# A nanobody against a PIN-family protein from Owenweeksia hongkongensis

A glutamate stood on a helix beside a phenylalanine and several leucines, a negative charge in largely hydrophobic company. It belonged to the target of this study, a putative PIN-family toxin from a toxin-antitoxin system of Owenweeksia hongkongensis.

Target sequence: MRIVLDTNIWISYLLSPHLSWLDHFFKNPEFHLLFSEQLLSEFLRVAKKPKLQKYFSDKQLTDLLLRFEEYGVMIDVHSNYELCRDPDDNFLLNLAVDGHANFLVSGDDDLLVLGKIDTCQIISLTQLKEHIS

Starting nanobody (VHH, 119 residues): QVQLVESGGGLVQAGGTLKLSCAASGSIDRILYMAWYRQAPGKQRELVASIFIGDIIFYADSVKGRFTISKDNAENTLYLRMNSLKPEDTAVYYCKAWIVQGNRIRSYWGQGTQVTVSS

This is the structural model for those sequences.
């Protein structure tokens, strides 16, 4: 199962690492977490914001990034779809298409309203947790 | 195949300066991450400084304000400028990189370069 998690889901895990729901993806070899350079860069840009840095240590960030290295699948994104109302979110749609994702997981209404792109379903985190429970 | 080669280590007096280099060579599509780690005798390897894609930089607390990480993307070379060196900075310094090859992220380590700071 090939899954794209949006930037805010990764930030939420960084801020609350005792939440073990994401560990199911790292521990189960049937799940593949998809990344692109754009997704990694956006995550790091947000994580470096001064107002967020007081809520996590450098070790917590480094530990999460080591999990990306170990378990992540890097996708070389070539598509250039512009379907999202917020143009800053199109990189997630393009990652999902080029990565052949089954799910793009987001809390963003501008993405959720699309319902799907190509063969990828766009779902909430709550809906994803119901699929894996 | 990728090789990381460190240079610039040596013996220096406390308060001194060194500049380390790490040259990456081989079949490199993209570099996502380059970092300096160090390992003192009897201790675990620890992160010193790192630079990610998009020029996002992190430093260990013990080196902030004294060390500066930088890279030359044209030469695939990572640098560490170490100022105000202390005896506790004595260690073997290792370069690490994450390289994209196809759809996989692969880690590479250099052989290490010795830094010795005498009082």
């Amino acid at each position: 199962m090939r899954i794209v998690l949006d930037t805010n889901i990764w930030i939420s895990y960084l801020l609350s690492p005792h939440l073990s729901w994401l560990d199911h993806f790292f521990k189960n070899p049937e799940f593949h977490l998809l990344f692109s350079e754009q997704l990694l860069s956006e995550f790091l840009r947000v994580a470096k914001k001064p107002k967020l840095q007081k809520y996590f240590s450098d070790k917590q960030l480094t530990d999460l990034l080591l999990r990306f290295e170990e378990y992540g699948v890097m996708i070389d994104v070539h598509s250039n779809y512009e379907l999202c109302r917020d143009p800053d979110d199109n990189f997630l749609l393009n990652l999902a298409v080029d990565g052949h994702a089954n799910f793009l997981v987001s809390g963003d209404d501008d993405l959720l309203v699309l319902g799907k792109i190509d063969t990828c379903q766009i779902i909430s985190l709550t809906q994803l947790k119901e699929h894996i429970s | 195949q990728v090789q990381l080669v460190e240079s610039g280590g040596g013996l220096v007096q406390a308060g001194g300066t060194l500049k380390l280099s790490c040259a990456a060579s081989g079949s490199i599509d993209r570099i996502l991450y380059m970092a300096w780690y160090r390992q003192a005798p009897g201790k675990q390897r620890e992160l010193v400084a790192s630079i990610f894609i998009g020029d996002i930089i992190f430093y260990a607390d013990s080196v902030k304000g004294r060390f500066t990480i930088s890279k030359d993307n044209a030469e695939n070379t990572l640098y560490l400028r170490m100022n105000s060196l202390k005896p506790e900075d004595t260690a073997v310094y290792y370069c690490k990189a994450w390289i994209v090859q196809g759809n996989r992220i692969r880690s590479y380590w250099g052989q290490g370069t010795q830094v010795t700071v005498s009082s």

All structures and outcomes described here were computed predictions, not experimental findings. Each design was made from, and compared with, the best one so far, called the incumbent.

## 1. R30K/I105V

The edits replaced the binder's Arg30 in CDR1 and Ile105 in CDR3. Neither had assignable contacts, since the starting nanobody could not be placed reliably on the target. The variant's predicted interaction lost strength against the incumbent. Its placement was also uncertain, so no contact explained the loss, and the starting sequence was kept.

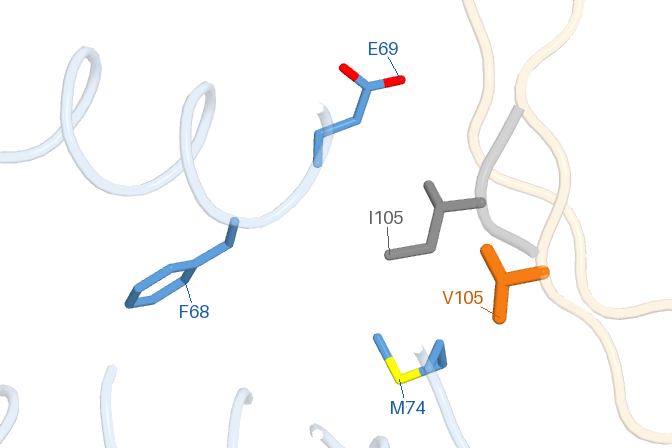
I105V near target Phe68, Glu69 and Met74, with the old side chain in gray, the new one in orange and the target's residues in blue. Here and below, any dashes link polar atoms that lie close in one sampled model; the discussion ignores those that don't recur across predictions.

## 2. I105H

The binder's Ile105, still without a defined partner, became histidine. The substitution greatly enhanced predicted affinity for the target. A definite pose emerged, in which His105 hydrogen-bonded to the backbone of target Gly72 and lay against Met74. An imidazole offers both a polar nitrogen and a flat face, which probably helped anchor CDR3 to this strand. The design became the incumbent.

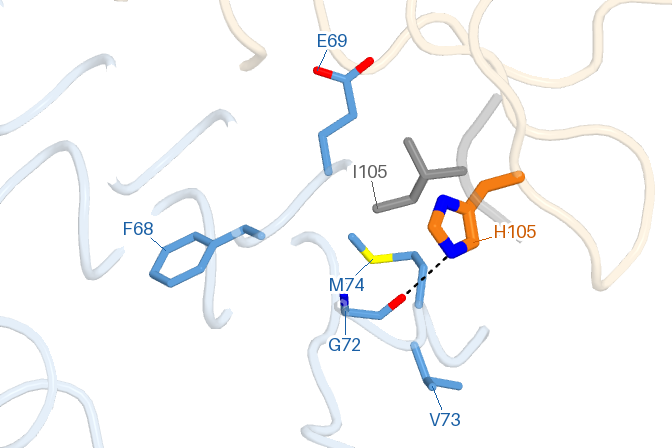
I105H with target Phe68, Glu69, Gly72, Val73 and Met74.

## 3. I56K/F58T

In the binder's CDR2, Ile56 and Phe58 both rested on target Leu44 and Lys48, and Phe58 also reached Asp58, Leu61 and Leu65. On this prediction, I56K/F58T would make binding much weaker. No dependable pose remained. A lysine beside target Lys48 may have been repelled, and threonine offered the leucines less surface, but the two effects could not be separated. Both edits were dropped.

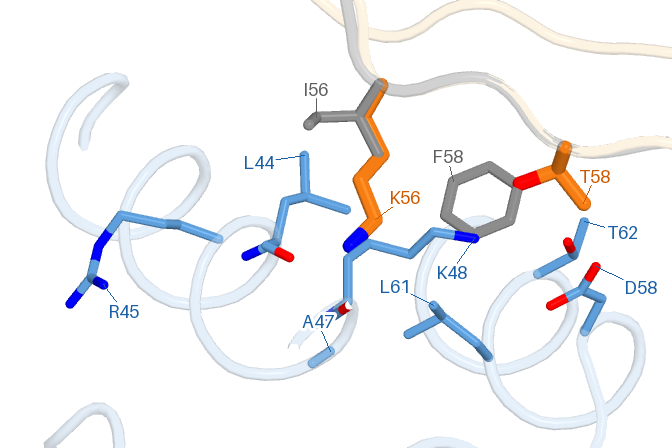
I56K/F58T laid onto the earlier design's pose, near target Leu44, Lys48, Asp58 and Leu61.

## 4. F58N/W98Y/G102R

This design altered the binder's Phe58, with its broad helical contact, and Trp98, which lay against target Leu40, Phe68, Glu69 and Met74. It also replaced Gly102, which had no lasting partner. After these edits, the binder was predicted to bind far more loosely, and its position became uncertain. Shrinking two aromatic side chains plausibly removed too much packing, although arginine might also have disturbed CDR3. The incumbent stood.

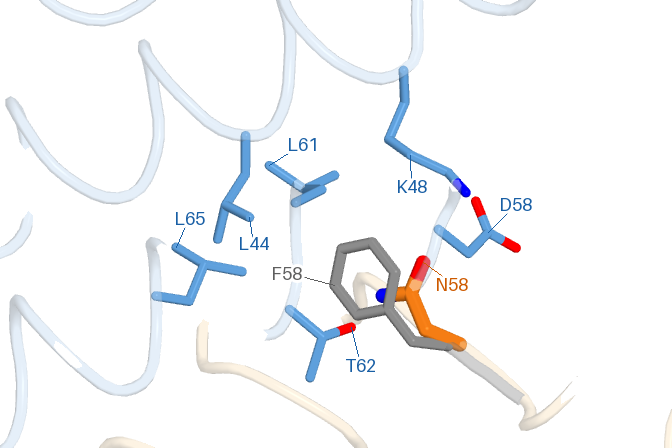
F58N superimposed on the earlier design's pose, with target Leu44, Lys48, Asp58, Leu61 and Leu65.

## 5. I56V/N103G

The binder's Ile56, on target Leu44 and Lys48, was shortened, and its Asn103, which grazed target Met74, lost its side chain. The variant gained predicted affinity. Val56 kept both partners, while Gly103 brushed target Met74 and Asp76. Such similar contacts did little to explain the gain, though glycine may have eased the turn of CDR3. Both edits joined His105 in the new incumbent.

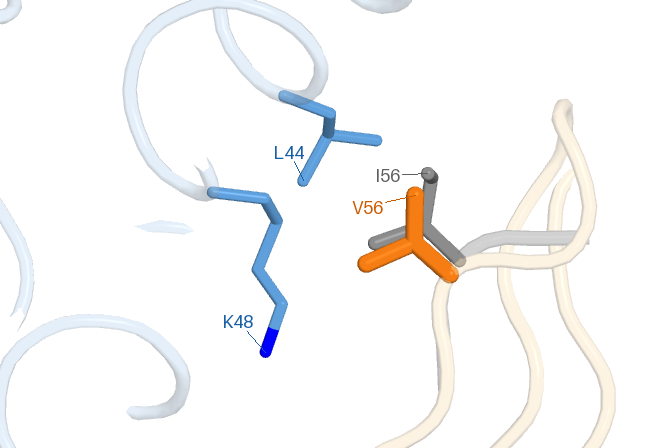
I56V beside target Leu44 and Lys48.

## 6. R30K/G102R/H105V

The binder's Arg30 formed salt bridges with target Glu37 and Asp76, its Gly102 had no regular contact, and its His105 held the target strand at Gly72 and Met74. With all three replaced, the modelled interaction lost much of its strength, and no clear pose survived. Valine could not reproduce the histidine's hydrogen bond, one possible cause among several. None of the edits was retained.

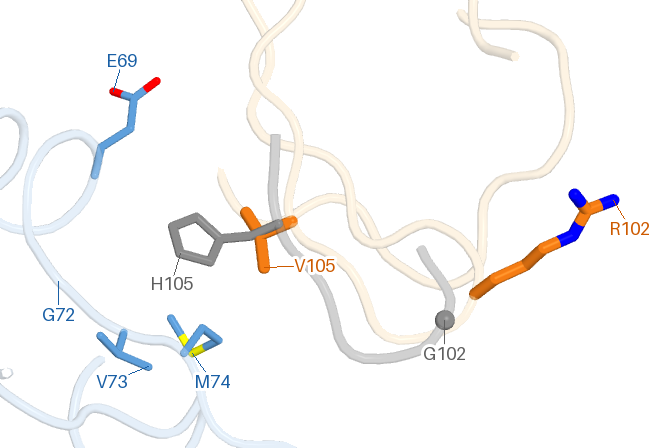
H105V and G102R laid onto the earlier design's pose, near target Glu69, Gly72, Val73 and Met74.

## 7. I57Y/K96H/W98M

Before these edits, the binder's Ile57 skimmed target Lys48, its Lys96 paired with target Glu69, and its Trp98 covered the patch around target Phe68. The substitutions sharply reduced predicted affinity and left the complex ill defined. Histidine is mostly uncharged and methionine lacks a broad ring, so both the salt bridge and the packing may have suffered. The incumbent remained.

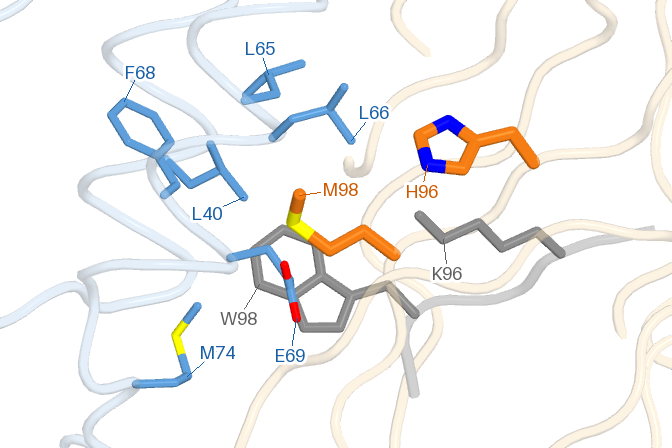
W98M and K96H with target Leu40, Phe68, Glu69 and Met74.

## 8. R30H/Y33M/F52L

The binder's Arg30 bridged target Glu37 and Asp76, its Tyr33 hydrogen-bonded to target Glu69, and its Phe52 sat on target Leu44 and Leu65. On this prediction, R30H/Y33M/F52L would make binding weaker.

His30 still touched Glu37 but made neither salt bridge, and Met33 found no stable partner. Leu52 preserved both leucine contacts, while binder Phe58 added one with target Thr62. The missing polar interactions therefore seemed the likelier cost. The design was set aside.

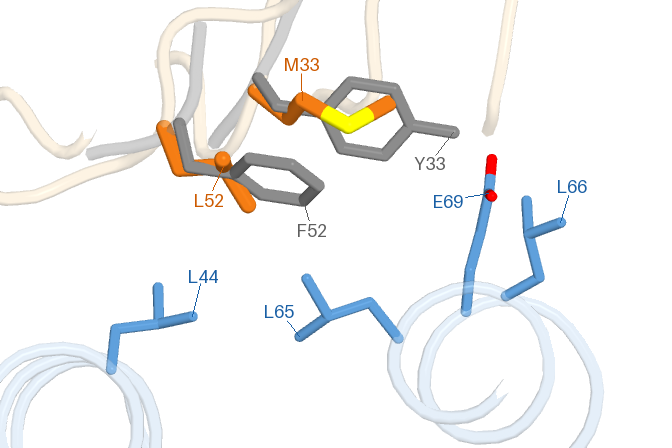
F52L and Y33M near target Leu44, Leu65, Leu66 and Glu69.

## 9. H105V

Only the binder's His105 changed, the residue that engaged the backbone of target Gly72 and leaned on Met74. After H105V, the binder was expected to bind far more loosely. It could no longer be placed with confidence, which suggested that the incumbent's pose depended on the histidine's hold on the strand. His105 stayed.

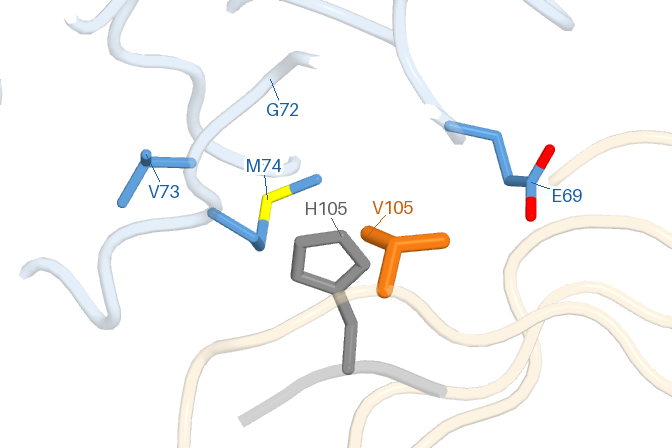
H105V beside target Glu69, Gly72, Val73 and Met74.

## 10. R30L/L32I/F58L

The binder's Arg30 and Leu32 both lay against target Glu37, with the arginine also making its salt bridges. In this incumbent, binder Phe58 rested only on target Asp58. The variant lost a great deal of predicted affinity. Leu30 stayed against Glu37, Ile32 met target Met74 instead, and Leu58 touched target Asp58, Leu61 and Thr62. The added packing apparently did not repay the lost charge pairing, though no edit was isolated. The incumbent was kept.

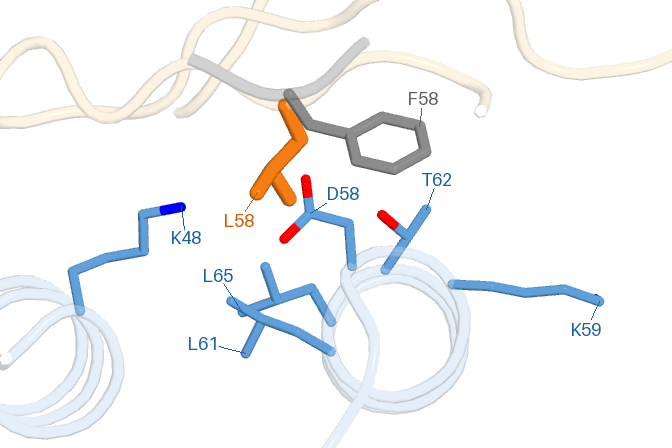
F58L among target Asp58, Leu61, Thr62 and Leu65.

## 11. W98F

Phenylalanine replaced the binder's Trp98, which spanned target Leu40, Phe68, Glu69 and Met74. The computed interaction lost considerable strength against the incumbent.

Of those partners, Phe98 retained only Glu69. Binder Phe52 left target Leu44, and binder Lys64 lost a salt bridge to target Asp58. New contacts from binder Tyr33 to target Leu66 and from binder His105 to target Val73 did not compensate. In this pose, the smaller ring seemed unable to cover the patch, and the edit was not kept.

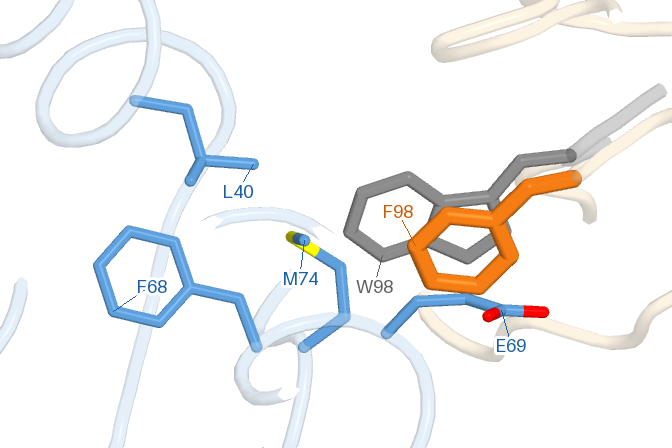
W98F with target Leu40, Phe68, Glu69 and Met74.

## 12. F58N

The binder's Phe58, lying on target Asp58, became asparagine. The substitution reduced predicted affinity for the target. Asn58 touched target Thr62, but binder Leu47 lost its contact with that threonine, and the salt bridge from binder Lys64 to target Asp58 disappeared. The ring may have helped seat the neighbouring framework in this arrangement. The incumbent was unchanged.

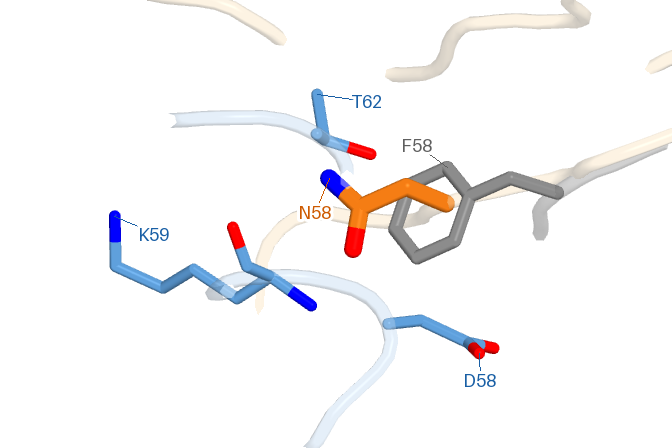
F58N near target Asp58, Lys59 and Thr62.

## 13. S107K

Lysine replaced the binder's Ser107, which hydrogen-bonded to target Glu69. On this prediction, S107K would make binding weaker. Lys107 lay along Glu69 and bonded to its backbone without forming a salt bridge. Meanwhile, binder Tyr33 lost its hold on that glutamate, and binder Leu47 parted from target Thr62. The long side chain probably disrupted an existing network despite its complementary charge. Serine stayed.

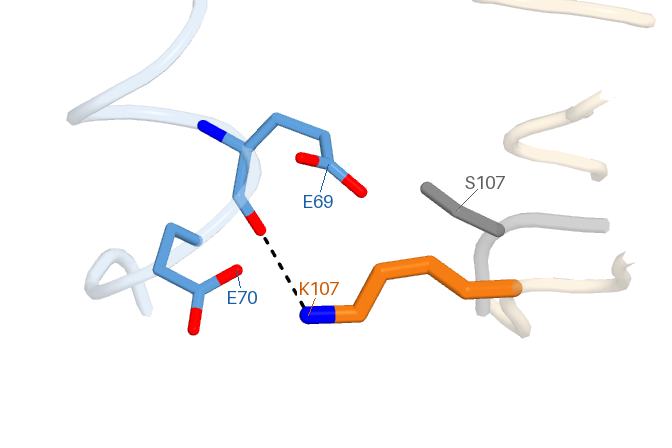
S107K beside target Glu69 and Glu70.

## 14. R30E/W98Y/G103V

The binder's Arg30 paired with target Glu37 and Asp76, its Trp98 covered the patch at target Phe68, and its Gly103 lightly met target Met74 and Asp76. After these edits, the binder was predicted to bind much more loosely, with no trustworthy pose. Repulsion between Glu30 and the target's acids was a plausible contributor, as were the smaller ring and a stiffer loop. The edits were discarded.

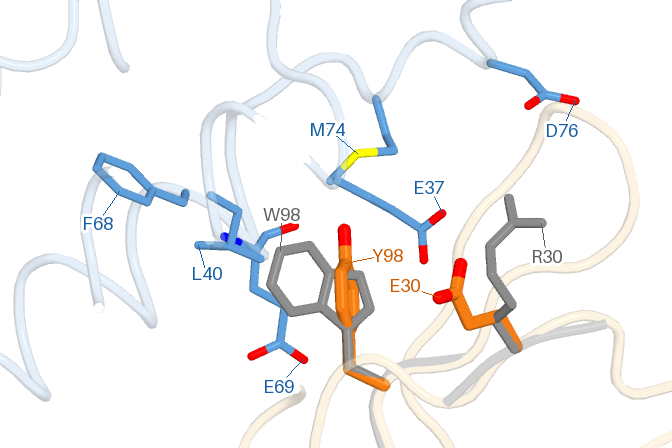
W98Y and R30E overlaid on the earlier design's pose, with target Glu37, Leu40, Phe68, Met74 and Asp76.

## 15. K96R

Arginine replaced the binder's Lys96, a salt-bridge partner of target Glu69. The variant roughly kept its predicted affinity. Arg96 made the same bridge, and binder Tyr33 gained a contact with target Leu66. Either positive side chain appeared to serve, and the incumbent continued with lysine.

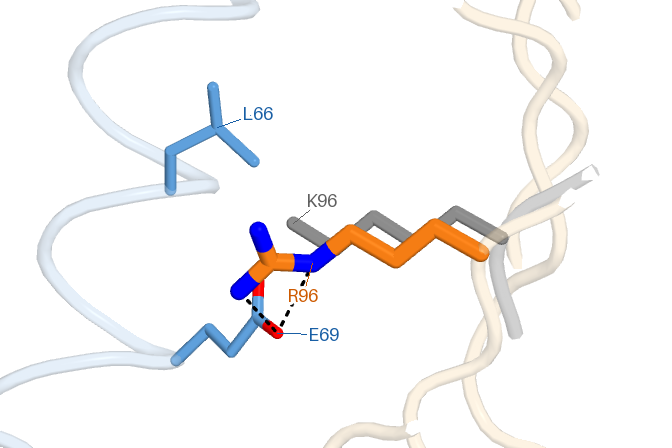
K96R near target Leu66 and Glu69.

## 16. F52Y/I53Y/K96H

The binder's Phe52 sat on target Leu44 and Leu65, its Ile53 on target Leu40 and Ser41, and its Lys96 paired with target Glu69. The variant's predicted interaction fell far below the incumbent's in strength, and its pose was unresolved. The tyrosines may have brought unwelcome bulk and hydroxyl groups to a leucine-rich surface, while histidine probably gave up the salt bridge. Nothing was carried forward.

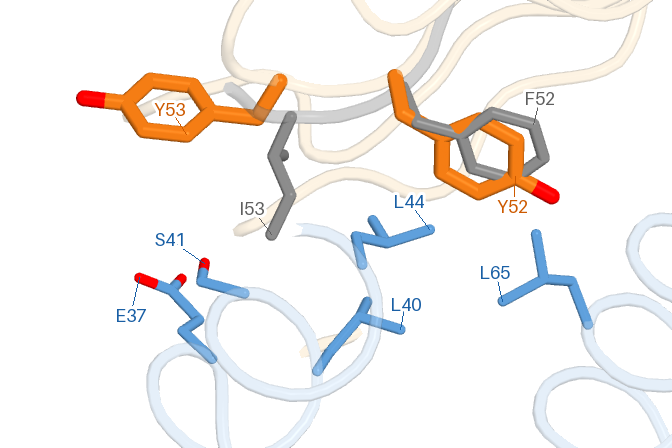
F52Y and I53Y with target Leu40, Ser41, Leu44 and Leu65.

## 17. F58N/W98F/H105V

The binder's Phe58 rested on target Asp58, its Trp98 on target Leu40, Phe68, Glu69 and Met74, and its His105 on the strand at target Gly72 and Met74. Together, the substitutions greatly enhanced predicted affinity, and the design became the incumbent.

The pose shifted. Phe98 moved onto target Thr62, Leu65 and Leu66, while Val105 settled against target Phe35, Phe68 and Glu69, taking over part of the tryptophan's former site. Asn58 only grazed target Asp58 and Leu61. Binder Leu32 exchanged target Glu37 for Leu40 and Leu65, and binder Tyr33 transferred its hydrogen bond from target Glu69 to Asp58.

Each edit alone had weakened predicted binding, so the gain belonged to the combination. Side chains that suited the old pose poorly seemed to permit another, with better matching of hydrophobic surfaces.

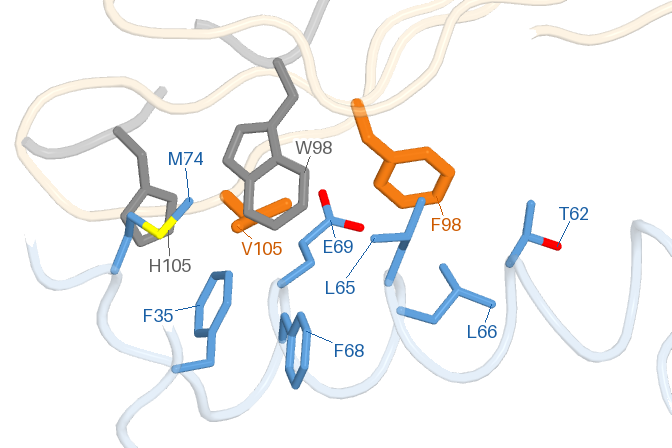
W98F and H105V among target Phe35, Thr62, Leu65, Leu66, Phe68 and Glu69.

## What the target asked of a binder

Design 17 was the best overall, with a confidently modelled interface and far stronger predicted binding than the start. It differed from the starting sequence by I56V/F58N/W98F/N103G/I105V.

Final sequence: QVQLVESGGGLVQAGGTLKLSCAASGSIDRILYMAWYRQAPGKQRELVASIFIGDVINYADSVKGRFTISKDNAENTLYLRMNSLKPEDTAVYYCKAFIVQGGRVRSYWGQGTQVTVSS

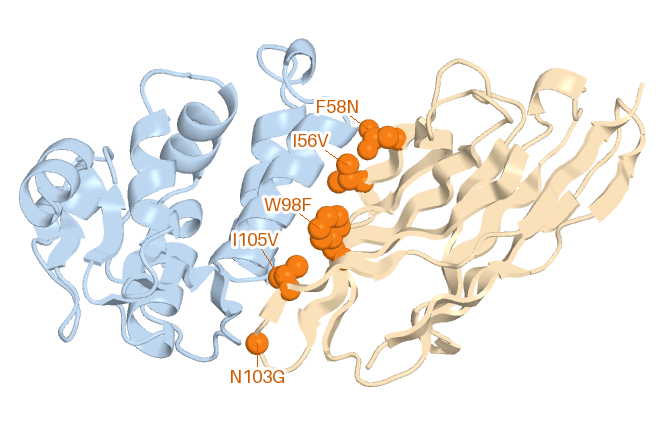
The whole final complex, with the target in pale blue, the binder in pale orange and the side chains that differ from the start as orange spheres.

The predictions favored a hydrophobic centre. The binder's aromatic Phe52 and Phe98 covered the helical surface around target Thr62 and Leu65. Its aliphatic Leu32, Ile53 and Val56 met target Leu40 or Leu44, while Val105 lay on target Phe35 and Phe68. Target Met74 received packing from binder Val100 and a backbone hydrogen bond from Gly103.

Around that centre, they favored partners for the target's acids: binder Arg30 for Glu37, the hydroxyl-bearing Tyr33, Tyr37 and Ser50 for Asp58, and the small Ser107 for Glu69.

They disfavored lysine at binder position 107 in the earlier pose. Designs that replaced Arg30, placed lysine at 56 or put tyrosines at 52 and 53 also fared worse, though always with other edits present. Above all, the predictions favored choosing binder positions 58, 98 and 105 as a set. Phenylalanine, tryptophan and histidine suited one pose, asparagine, phenylalanine and valine suited a better one, and each single step from the first set toward the second weakened predicted binding.